The target is GP46, a protein from Shewanella. Its binding site is a strongly acidic surface where helices, a strand and loops meet, with a few aromatic side chains among the charges.

Target sequence: MSQIQAATIERDEGYWTHPDLPEWDEGTPRAECEAWAADNGGEFVAIWFENDAPENLIERFYDDSDSDISDWSPVCEKAGSFLLSIHDTEDGPVALFFAPKDKDTDA

Starting binder, an antibody Fv: VH: QVQLQESGPGLVKPSETLSLTCTVSGFSSTGLSWHWVRQAPGKGLEWLGVITKRRRTYYNTPFTSRLTISVDTSKNQFSLKLSSVTAADTAVYYCARGRGQTIDHWGQGTLVTVSS VL: EIVLTQSPDFQSVTPKEKVTITCRASQSVEDTLHWYQQKPDQSPKLLIKHATQSLSGIPSRFSGSGSGTDFTLTINSLEAEDAATYYCQQNFDTPYTFGQGTKLEIK

A model of the two together, with the target as the first chain:
Amino acid sequence: MSQIQAATIERDEGYWTHPDLPEWDEGTPRAECEAWAADNGGEFVAIWFENDAPENLIERFYDDSDSDISDWSPVCEKAGSFLLSIHDTEDGPVALFFAPKDKDTDA
Amino acid sequence: QVQLQESGPGLVKPSETLSLTCTVSGFSSTGLSWHWVRQAPGKGLEWLGVITKRRRTYYNTPFTSRLTISVDTSKNQFSLKLSSVTAADTAVYYCARGRGQTIDHWGQGTLVTVSS
Amino acid sequence: EIVLTQSPDFQSVTPKEKVTITCRASQSVEDTLHWYQQKPDQSPKLLIKHATQSLSGIPSRFSGSGSGTDFTLTINSLEAEDAATYYCQQNFDTPYTFGQGTKLEIK
Repeated sequence: MSQIQAATIERDEGYWTHPDLPEWDEGTPRAECEAWAADNGGEFVAIWFENDAPENLIERFYDDSDSDISDWSPVCEKAGSFLLSIHDTEDGPVALFFAPKDKDTDA
Repeated sequence: QVQLQESGPGLVKPSETLSLTCTVSGFSSTGLSWHWVRQAPGKGLEWLGVITKRRRTYYNTPFTSRLTISVDTSKNQFSLKLSSVTAADTAVYYCARGRGQTIDHWGQGTLVTVSS
Repeated sequence: EIVLTQSPDFQSVTPKEKVTITCRASQSVEDTLHWYQQKPDQSPKLLIKHATQSLSGIPSRFSGSGSGTDFTLTINSLEAEDAATYYCQQNFDTPYTFGQGTKLEIK
């Protein structure tokens, strides 16, 4: 079974999910998600919309009830990282990245 | 600009139900949750509970049997009911807006006194 | 339940000095730790979100640091209007909790 790889991103109103992600829901334990990342040789990095997006986009989303977040361009700075999803949650939109562990990470 | 205003009786008799309403300007159906927090005179802040954007409720453990939080979107209001009150429930009650993982706006607070 | 312990409980401070308030969580809350200011007879006001993030309309003398279990609020040049009670609050896991508060008074 091959490790997860980056996929072509085709956002719909700014939302997207990697085709090879397991079908997780809000009932899925966090430890199961983290174990999956470890089995793929890496970890999750979460970037939250309300912490990262431009303030005017945050206001449009919450105050104007405009769910289109296409103008949000989250970036993970870790080497070799790639997007896994941008999806809404009870806590607001979140961008999840996969960050691989390099074989020599102490440099 | 979001504004929250608590309303309800300032005096409640022991064993009765404390009932408060929060009126919200700028109410949104997207990404927002609604909290109640209280503060006994001279004491710290105590989180009571939340109703989430998907209308799930979570209550602080001492209140799970006595507390009900509800939303009326047609009136831009959410409400608190606390049953079987005692003098220990005397406090300033705040309603507050949750945005994502943050409580970002608070009402002015209303003092509720539980006394015979 | 996640317990937040603040230090100190009370501090009498001189204007223009640096003030440091700490908050320790009984278990990791990652960066989902917020700071509130409550002036006498007023409602709480959000100062710092997600441990470190500044907010529009909050003076730049307020800053936050930390992650996981150990957090700090810093006031870099105290002003007289900063006399208040300060609370940390976690929104990581229900029940959400506040620290016991730190009261600052002006000498």

Binder residues are marked HC (heavy chain) or LC (light chain), and unmarked residues belong to the target. Numbering is sequential along each chain and follows no antibody scheme. All structures and binding outcomes here are computed estimates, and none has been measured. Each round mutates the reference, the best design so far.

## Round 1

May I ask whether HC T30→K is bad news for predicted binding?

Result: No, neither good nor bad. In CDR-H1, the threonine rests against F61 and S65, whereas lysine only grazes Y62 and S65. That packing seems dispensable here, and the starting design remains the reference.

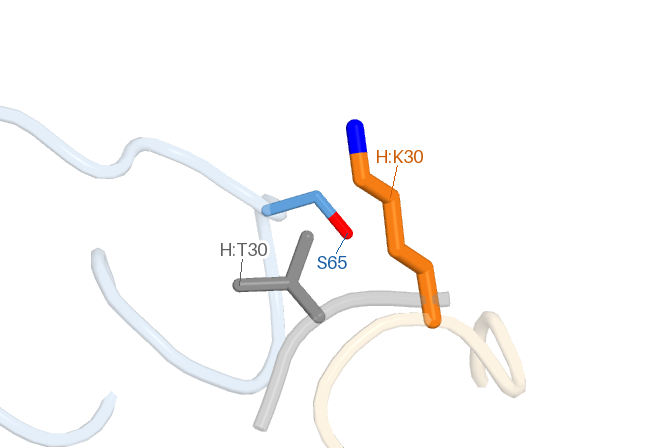
HC T30→K near S65, with the old binder overlaid on the new pose, the old side chain gray, the new one orange and target residues blue. Dashes in these pictures mark polar contacts in a single prediction; the description keeps to bonds found in a majority of the models.

## Round 2

Should I expect HC Y58→T to boost binding?

Result: No, expect about the same. Neither side chain at this CDR-H2 position keeps steady contact with the target. Elsewhere, the HC G100 backbone gains a hydrogen bond to Y62, and HC R54 stops packing against T89. Tyrosine stays.

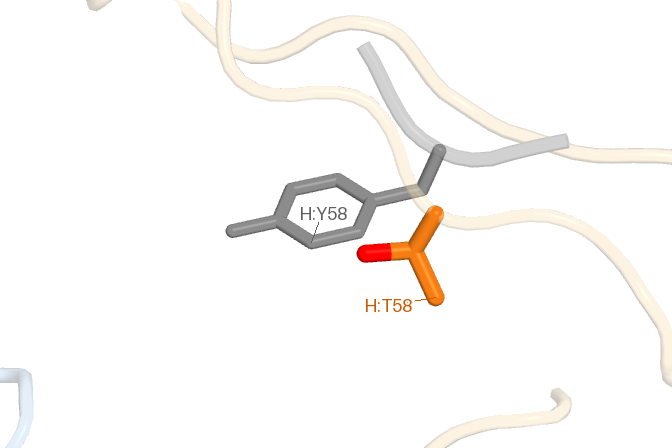
HC Y58→T, with no target residue close enough to draw.

## Round 3

Does LC F92→Y impair predicted binding?

Result: No, it is left intact. The CDR-L3 phenylalanine has no lasting target contact, while tyrosine hydrogen-bonds to R30. The hydrogen bond to N51 also passes from LC H50 to LC Q53. The added contact brings no evident advantage, and the mutation is dropped.

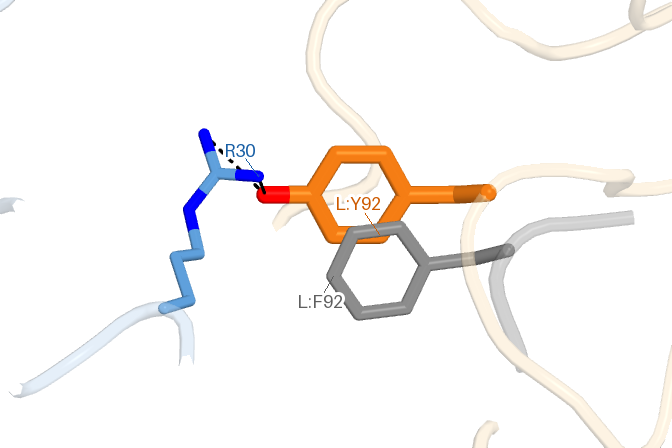
LC F92→Y with target R30.

## Round 4

What is the predicted binding consequence of LC H50→N?

Result: Negligible. In CDR-L2, histidine packs against N51 and hydrogen-bonds to it. The smaller asparagine keeps only the bond, suggesting that the ring's packing adds little. The reference is unchanged.

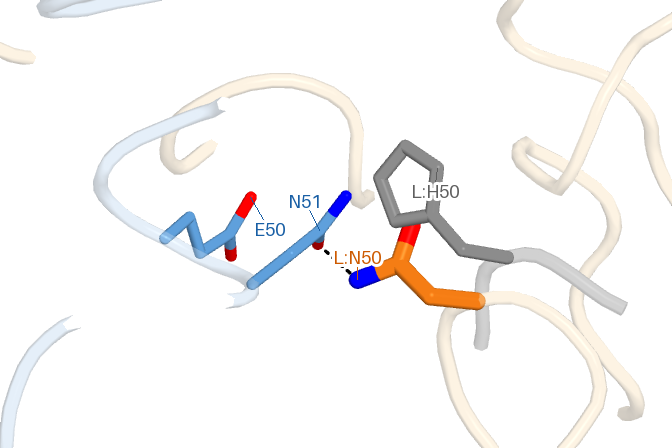
LC H50→N with target E50 and N51.

## Round 5

Is the HC T30→V variant predicted to be a stronger binder than the reference, or a weaker one?

Result: Neither, it is about equivalent. Valine resembles threonine in shape but lacks its hydroxyl. It loses the F61 contact and merely brushes S65, again at no apparent cost. Threonine stays.

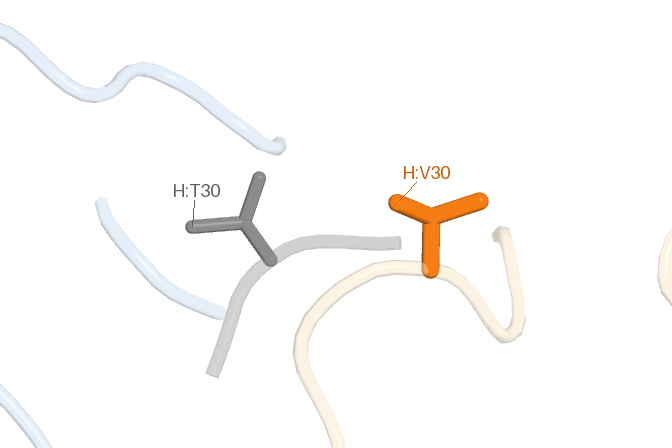
HC T30→V, with the old binder overlaid on the new pose and no target residue near enough to draw.

## Round 6

Would HC Q101→R be worth keeping for binding purposes?

Result: Yes, predicted binding improves. Glutamine in CDR-H3 lies against D91, and arginine keeps that contact while also reaching W48. Its length, flat guanidinium group and positive charge plausibly suit this aromatic and acidic neighbourhood. This variant becomes the reference.

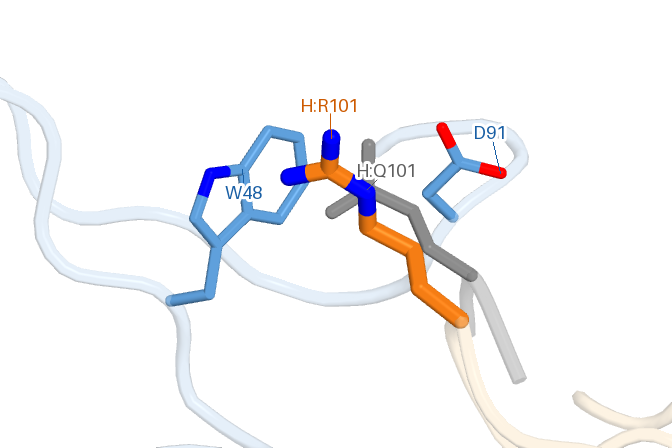
HC Q101→R with target W48 and D91.

## Round 7

May I ask whether HC G31→H together with HC R54→Y is bad news for predicted binding?

Result: No, it is good news, and both mutations join the reference. In CDR-H1, glycine hardly reaches Y62, whereas histidine packs against F61, Y62 and S65 and hydrogen-bonds to S67.

In CDR-H2, tyrosine preserves arginine's packing against T89 and E90 but loses the E26 salt bridge and the backbone hydrogen bond to E90. Nearby, HC Y58 now rests against E90 and hydrogen-bonds to it. Filling the space beside the target's aromatic rings may help, but neither mutation can take the credit alone.

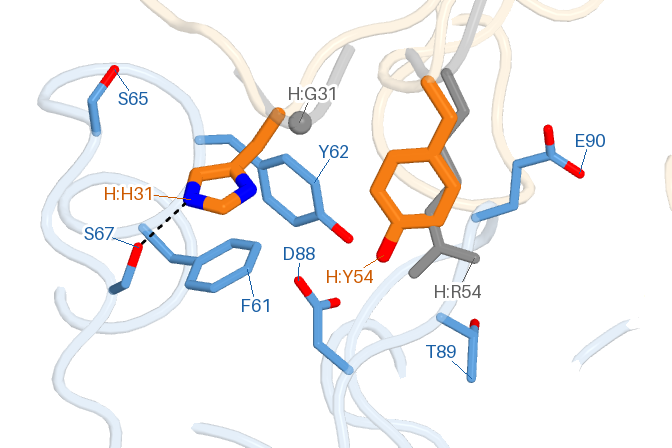
HC G31→H and HC R54→Y with target F61, Y62, S65, S67, D88, T89 and E90.

## Round 8

Should I expect HC H31→L to boost binding?

Result: No, expect a decline. Leucine still meets F61 and S65 but gives up the Y62 packing and the S67 hydrogen bond. A new bond from the HC G100 backbone to Y62 does not make up the difference. The position appears to want a polar ring more than bulk alone, so histidine stays.

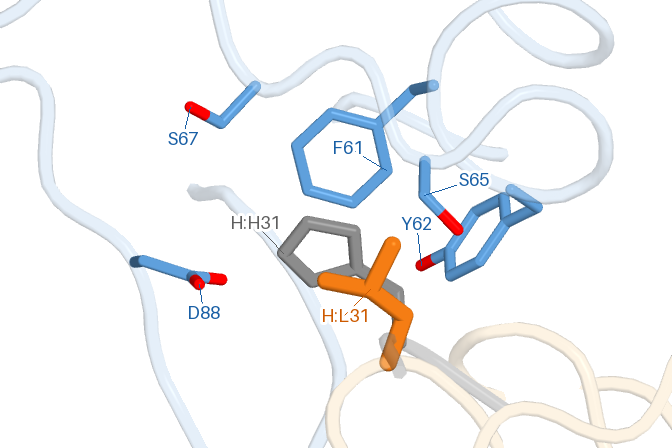
HC H31→L with target F61, Y62, S65, S67 and D88.

## Round 9

Does HC K53→N impair predicted binding?

Result: Yes, it is impaired. This CDR-H2 lysine forms a salt bridge with D88, hydrogen-bonds to the T89 backbone and lies along E90. Asparagine only skims these residues, probably lacking both the reach and the charge. Lysine is retained.

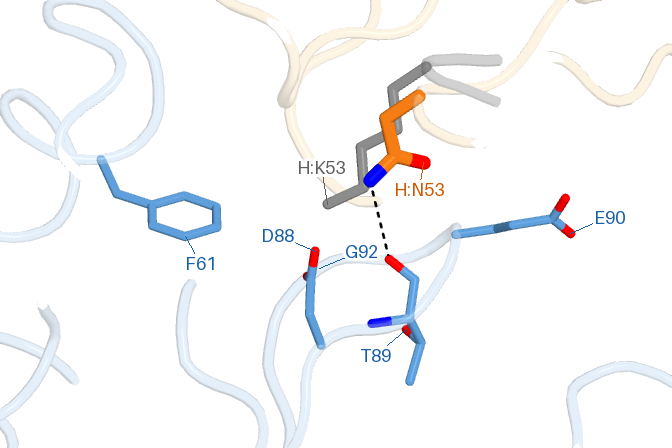
HC K53→N with target F61, D88, T89, E90 and G92.

## Round 10

In brief, what is the predicted binding consequence of HC R101→W?

Result: Steep decline. In the reference, arginine packs against W48 and D91 while its backbone hydrogen-bonds to E50. Tryptophan instead meets D25, E26 and R30, and the binder shifts. HC H31 loses its S65 packing, and HC R56 loses its hold on E90. The bulky, neutral ring seems unable to occupy arginine's place and is rejected.

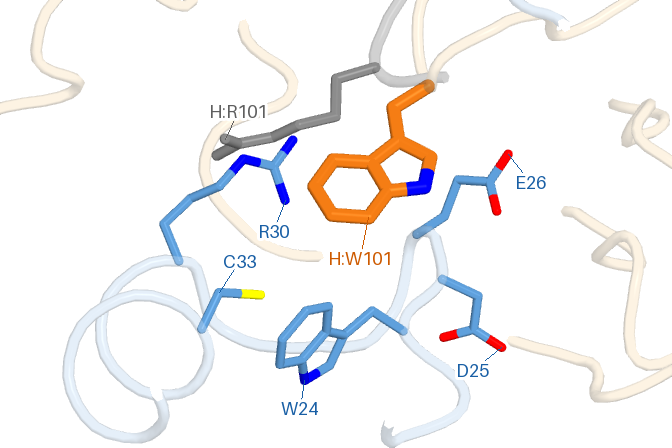
HC R101→W with target W24, D25, E26, R30 and C33, the old binder overlaid on the new pose.

## Round 11

Is the HC R101→Y variant predicted to bind more strongly than the reference, or more weakly?

Result: Far more weakly. With tyrosine, the binder cannot be placed reliably on the target, so there are no new contacts to interpret. Since glutamine is workable earlier and both aromatics fare badly, this spot beside W48 and D91 may need a slender, flexible side chain. Arginine stays.

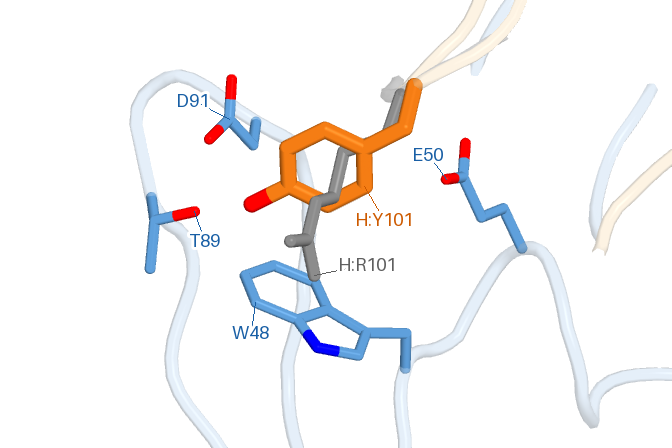
HC R101→Y overlaid on the reference pose, with target W48, E50, T89 and D91.

## Round 12

Would HC T30→L be worth keeping for binding purposes?

Result: No, predicted binding declines. In the current reference, the HC T30 backbone hydrogen-bonds to S65. Leucine leaves only a glancing contact, although HC R99 gains a salt bridge to D63. The lost bond may matter, but the harmless lysine and valine mutations belong to an earlier reference, so side chain and context cannot be separated.

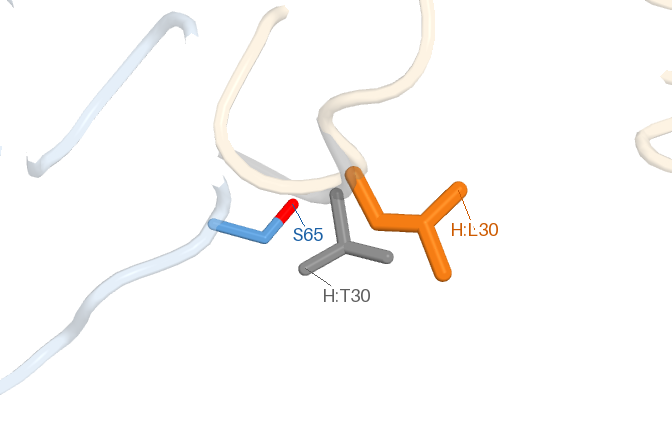
HC T30→L with target S65.

## Round 13

May I ask whether HC R99→G is bad news for predicted binding?

Result: No, neither good nor bad. This CDR-H3 arginine forms a salt bridge with E55 and packs against I58 and Y62, while glycine scarcely reaches E50 and Y62. HC T102 gains a hydrogen bond to E50, but the contacts do not really explain why the loss is tolerated. The reference keeps arginine.

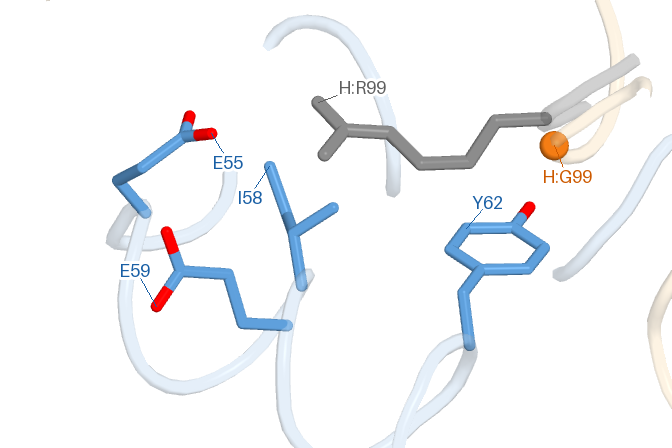
HC R99→G with target E55, I58, E59 and Y62.

## Round 14

Should I expect HC R56→S to boost binding?

Result: No, expect little change. In CDR-H2, arginine packs against E90 and forms a salt bridge with it, and serine substitutes a hydrogen bond. That may suffice because neighbouring binder residues also hold E90. The mutation is not carried forward.

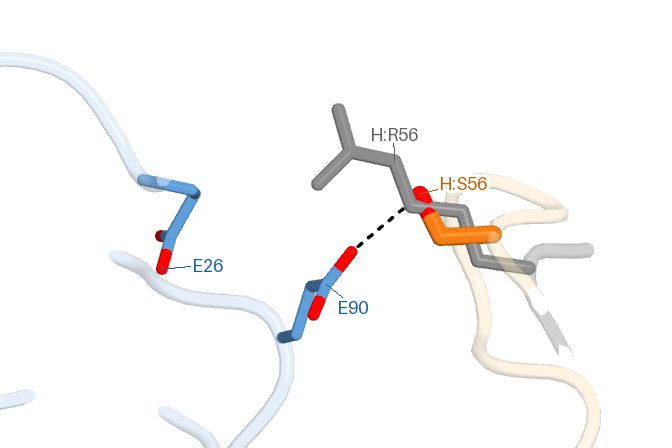
HC R56→S with target E26 and E90.

## Round 15

Does HC K53→G impair predicted binding?

Result: Yes, it does. Glycine keeps none of lysine's steady contacts with D88, T89 and E90. HC Y54 picks up a hydrogen bond to D88 but loses its T89 packing. As with asparagine, removing the long, charged side chain appears costly, so lysine remains.

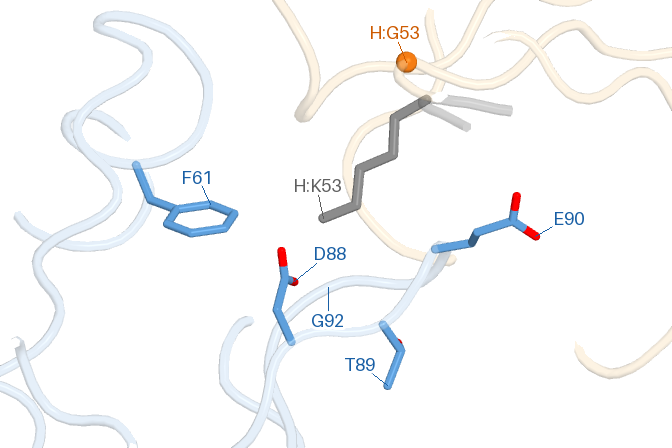
HC K53→G with target F61, D88, T89, E90 and G92.

## Round 16

What is the predicted binding consequence of LC D31→N?

Result: Negligible. The CDR-L1 aspartate hydrogen-bonds to N51, which asparagine only brushes. Either that bond matters little, or removing a negative charge near an acidic target offsets its loss. The reference stands.

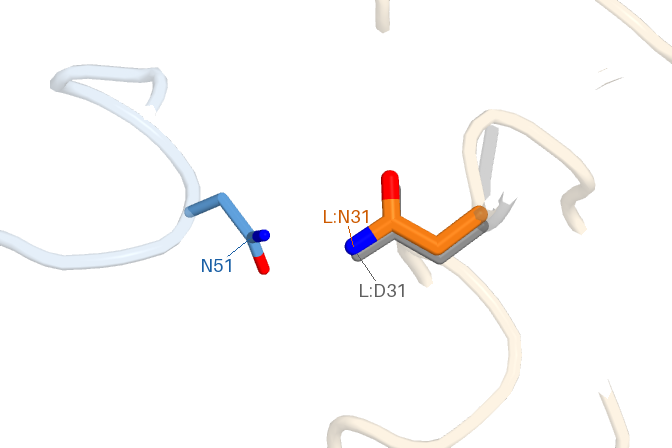
LC D31→N with target N51.

## Round 17

Is the HC T102→L variant predicted to be a stronger binder than the reference, or a weaker one?

Result: A stronger binder, and it becomes the reference. In CDR-H3, threonine makes only faint contact with E50, whereas leucine settles against it. HC R99 gains packing and a salt bridge with E50, and HC R101 gains a salt bridge to D91.

In exchange, HC R101 loses its W48 packing and its backbone bond to E50, and LC H50 stops packing against E50. Leucine cannot pair with a charge, so it may work by covering the glutamate's carbon chain and repositioning the neighbouring arginines.

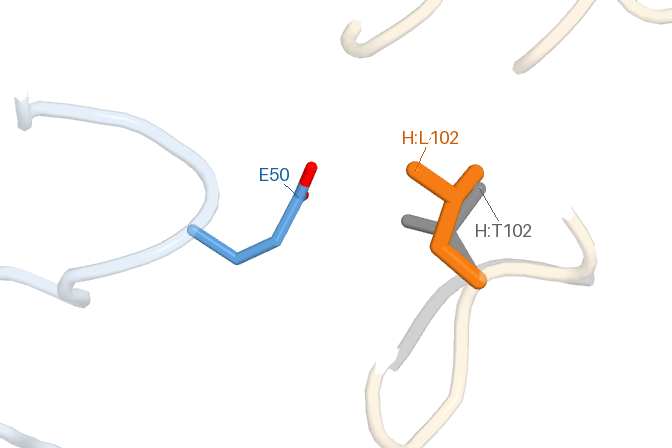
HC T102→L with target E50.

## Round 18

Would HC T52→I together with HC R99→L be worth keeping for binding purposes?

Result: No, predicted binding declines sharply. In CDR-H2, isoleucine still touches E90 but lacks threonine's hydrogen bond to it. HC K53 also loses its E90 packing, and HC Y54 comes away from T89 and E90.

In CDR-H3, leucine keeps contact with E50 and Y62 but loses I58 and the salt bridges to E50 and E55. A new salt bridge from LC E30 to target R30 does not compensate. Depriving carboxylates of polar partners is a likely cause, though neither mutation is tested alone.

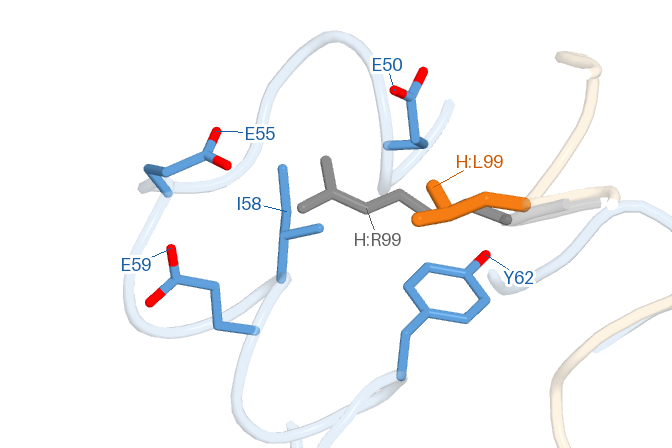
HC R99→L with target E50, E55, I58, E59 and Y62.

## The overall best

The best design is the reference from round 17, which carries HC G31→H, HC R54→Y, HC Q101→R and HC T102→L. It is predicted to bind far better than the start, and its interface is modelled with confidence.

Final sequence: VH: QVQLQESGPGLVKPSETLSLTCTVSGFSSTHLSWHWVRQAPGKGLEWLGVITKYRRTYYNTPFTSRLTISVDTSKNQFSLKLSSVTAADTAVYYCARGRGRLIDHWGQGTLVTVSS VL: EIVLTQSPDFQSVTPKEKVTITCRASQSVEDTLHWYQQKPDQSPKLLIKHATQSLSGIPSRFSGSGSGTDFTLTINSLEAEDAATYYCQQNFDTPYTFGQGTKLEIK

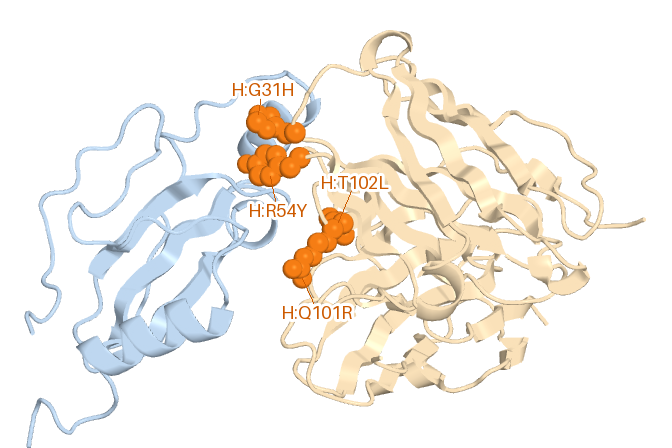
The whole final complex, with the target pale blue, the binder pale orange and side chains that differ from the start as orange spheres.

## What does this target want from a binder?

The predictions favor long, positive side chains at particular acids: lysine at HC 53 for D88, and arginine at HC 101 for D91. They also favor histidine at HC 31, which packs against F61 and Y62 while hydrogen-bonding to S67, and leucine at HC 102 against E50.

In the final model, HC T52, HC Y54 and HC Y58 surround E90, while HC R99 pairs with E50 and E55, although their individual contributions are less certain. HC 56 tolerates serine, and the conservative light-chain mutations tried make little difference.

The predictions argue against aromatic rings at HC 101, short neutral residues at HC 53, leucine at HC 30 or HC 31, and making HC 52 and HC 99 hydrophobic together. On this acidic surface, they favor added packing that leaves the carboxylates with charged or polar partners.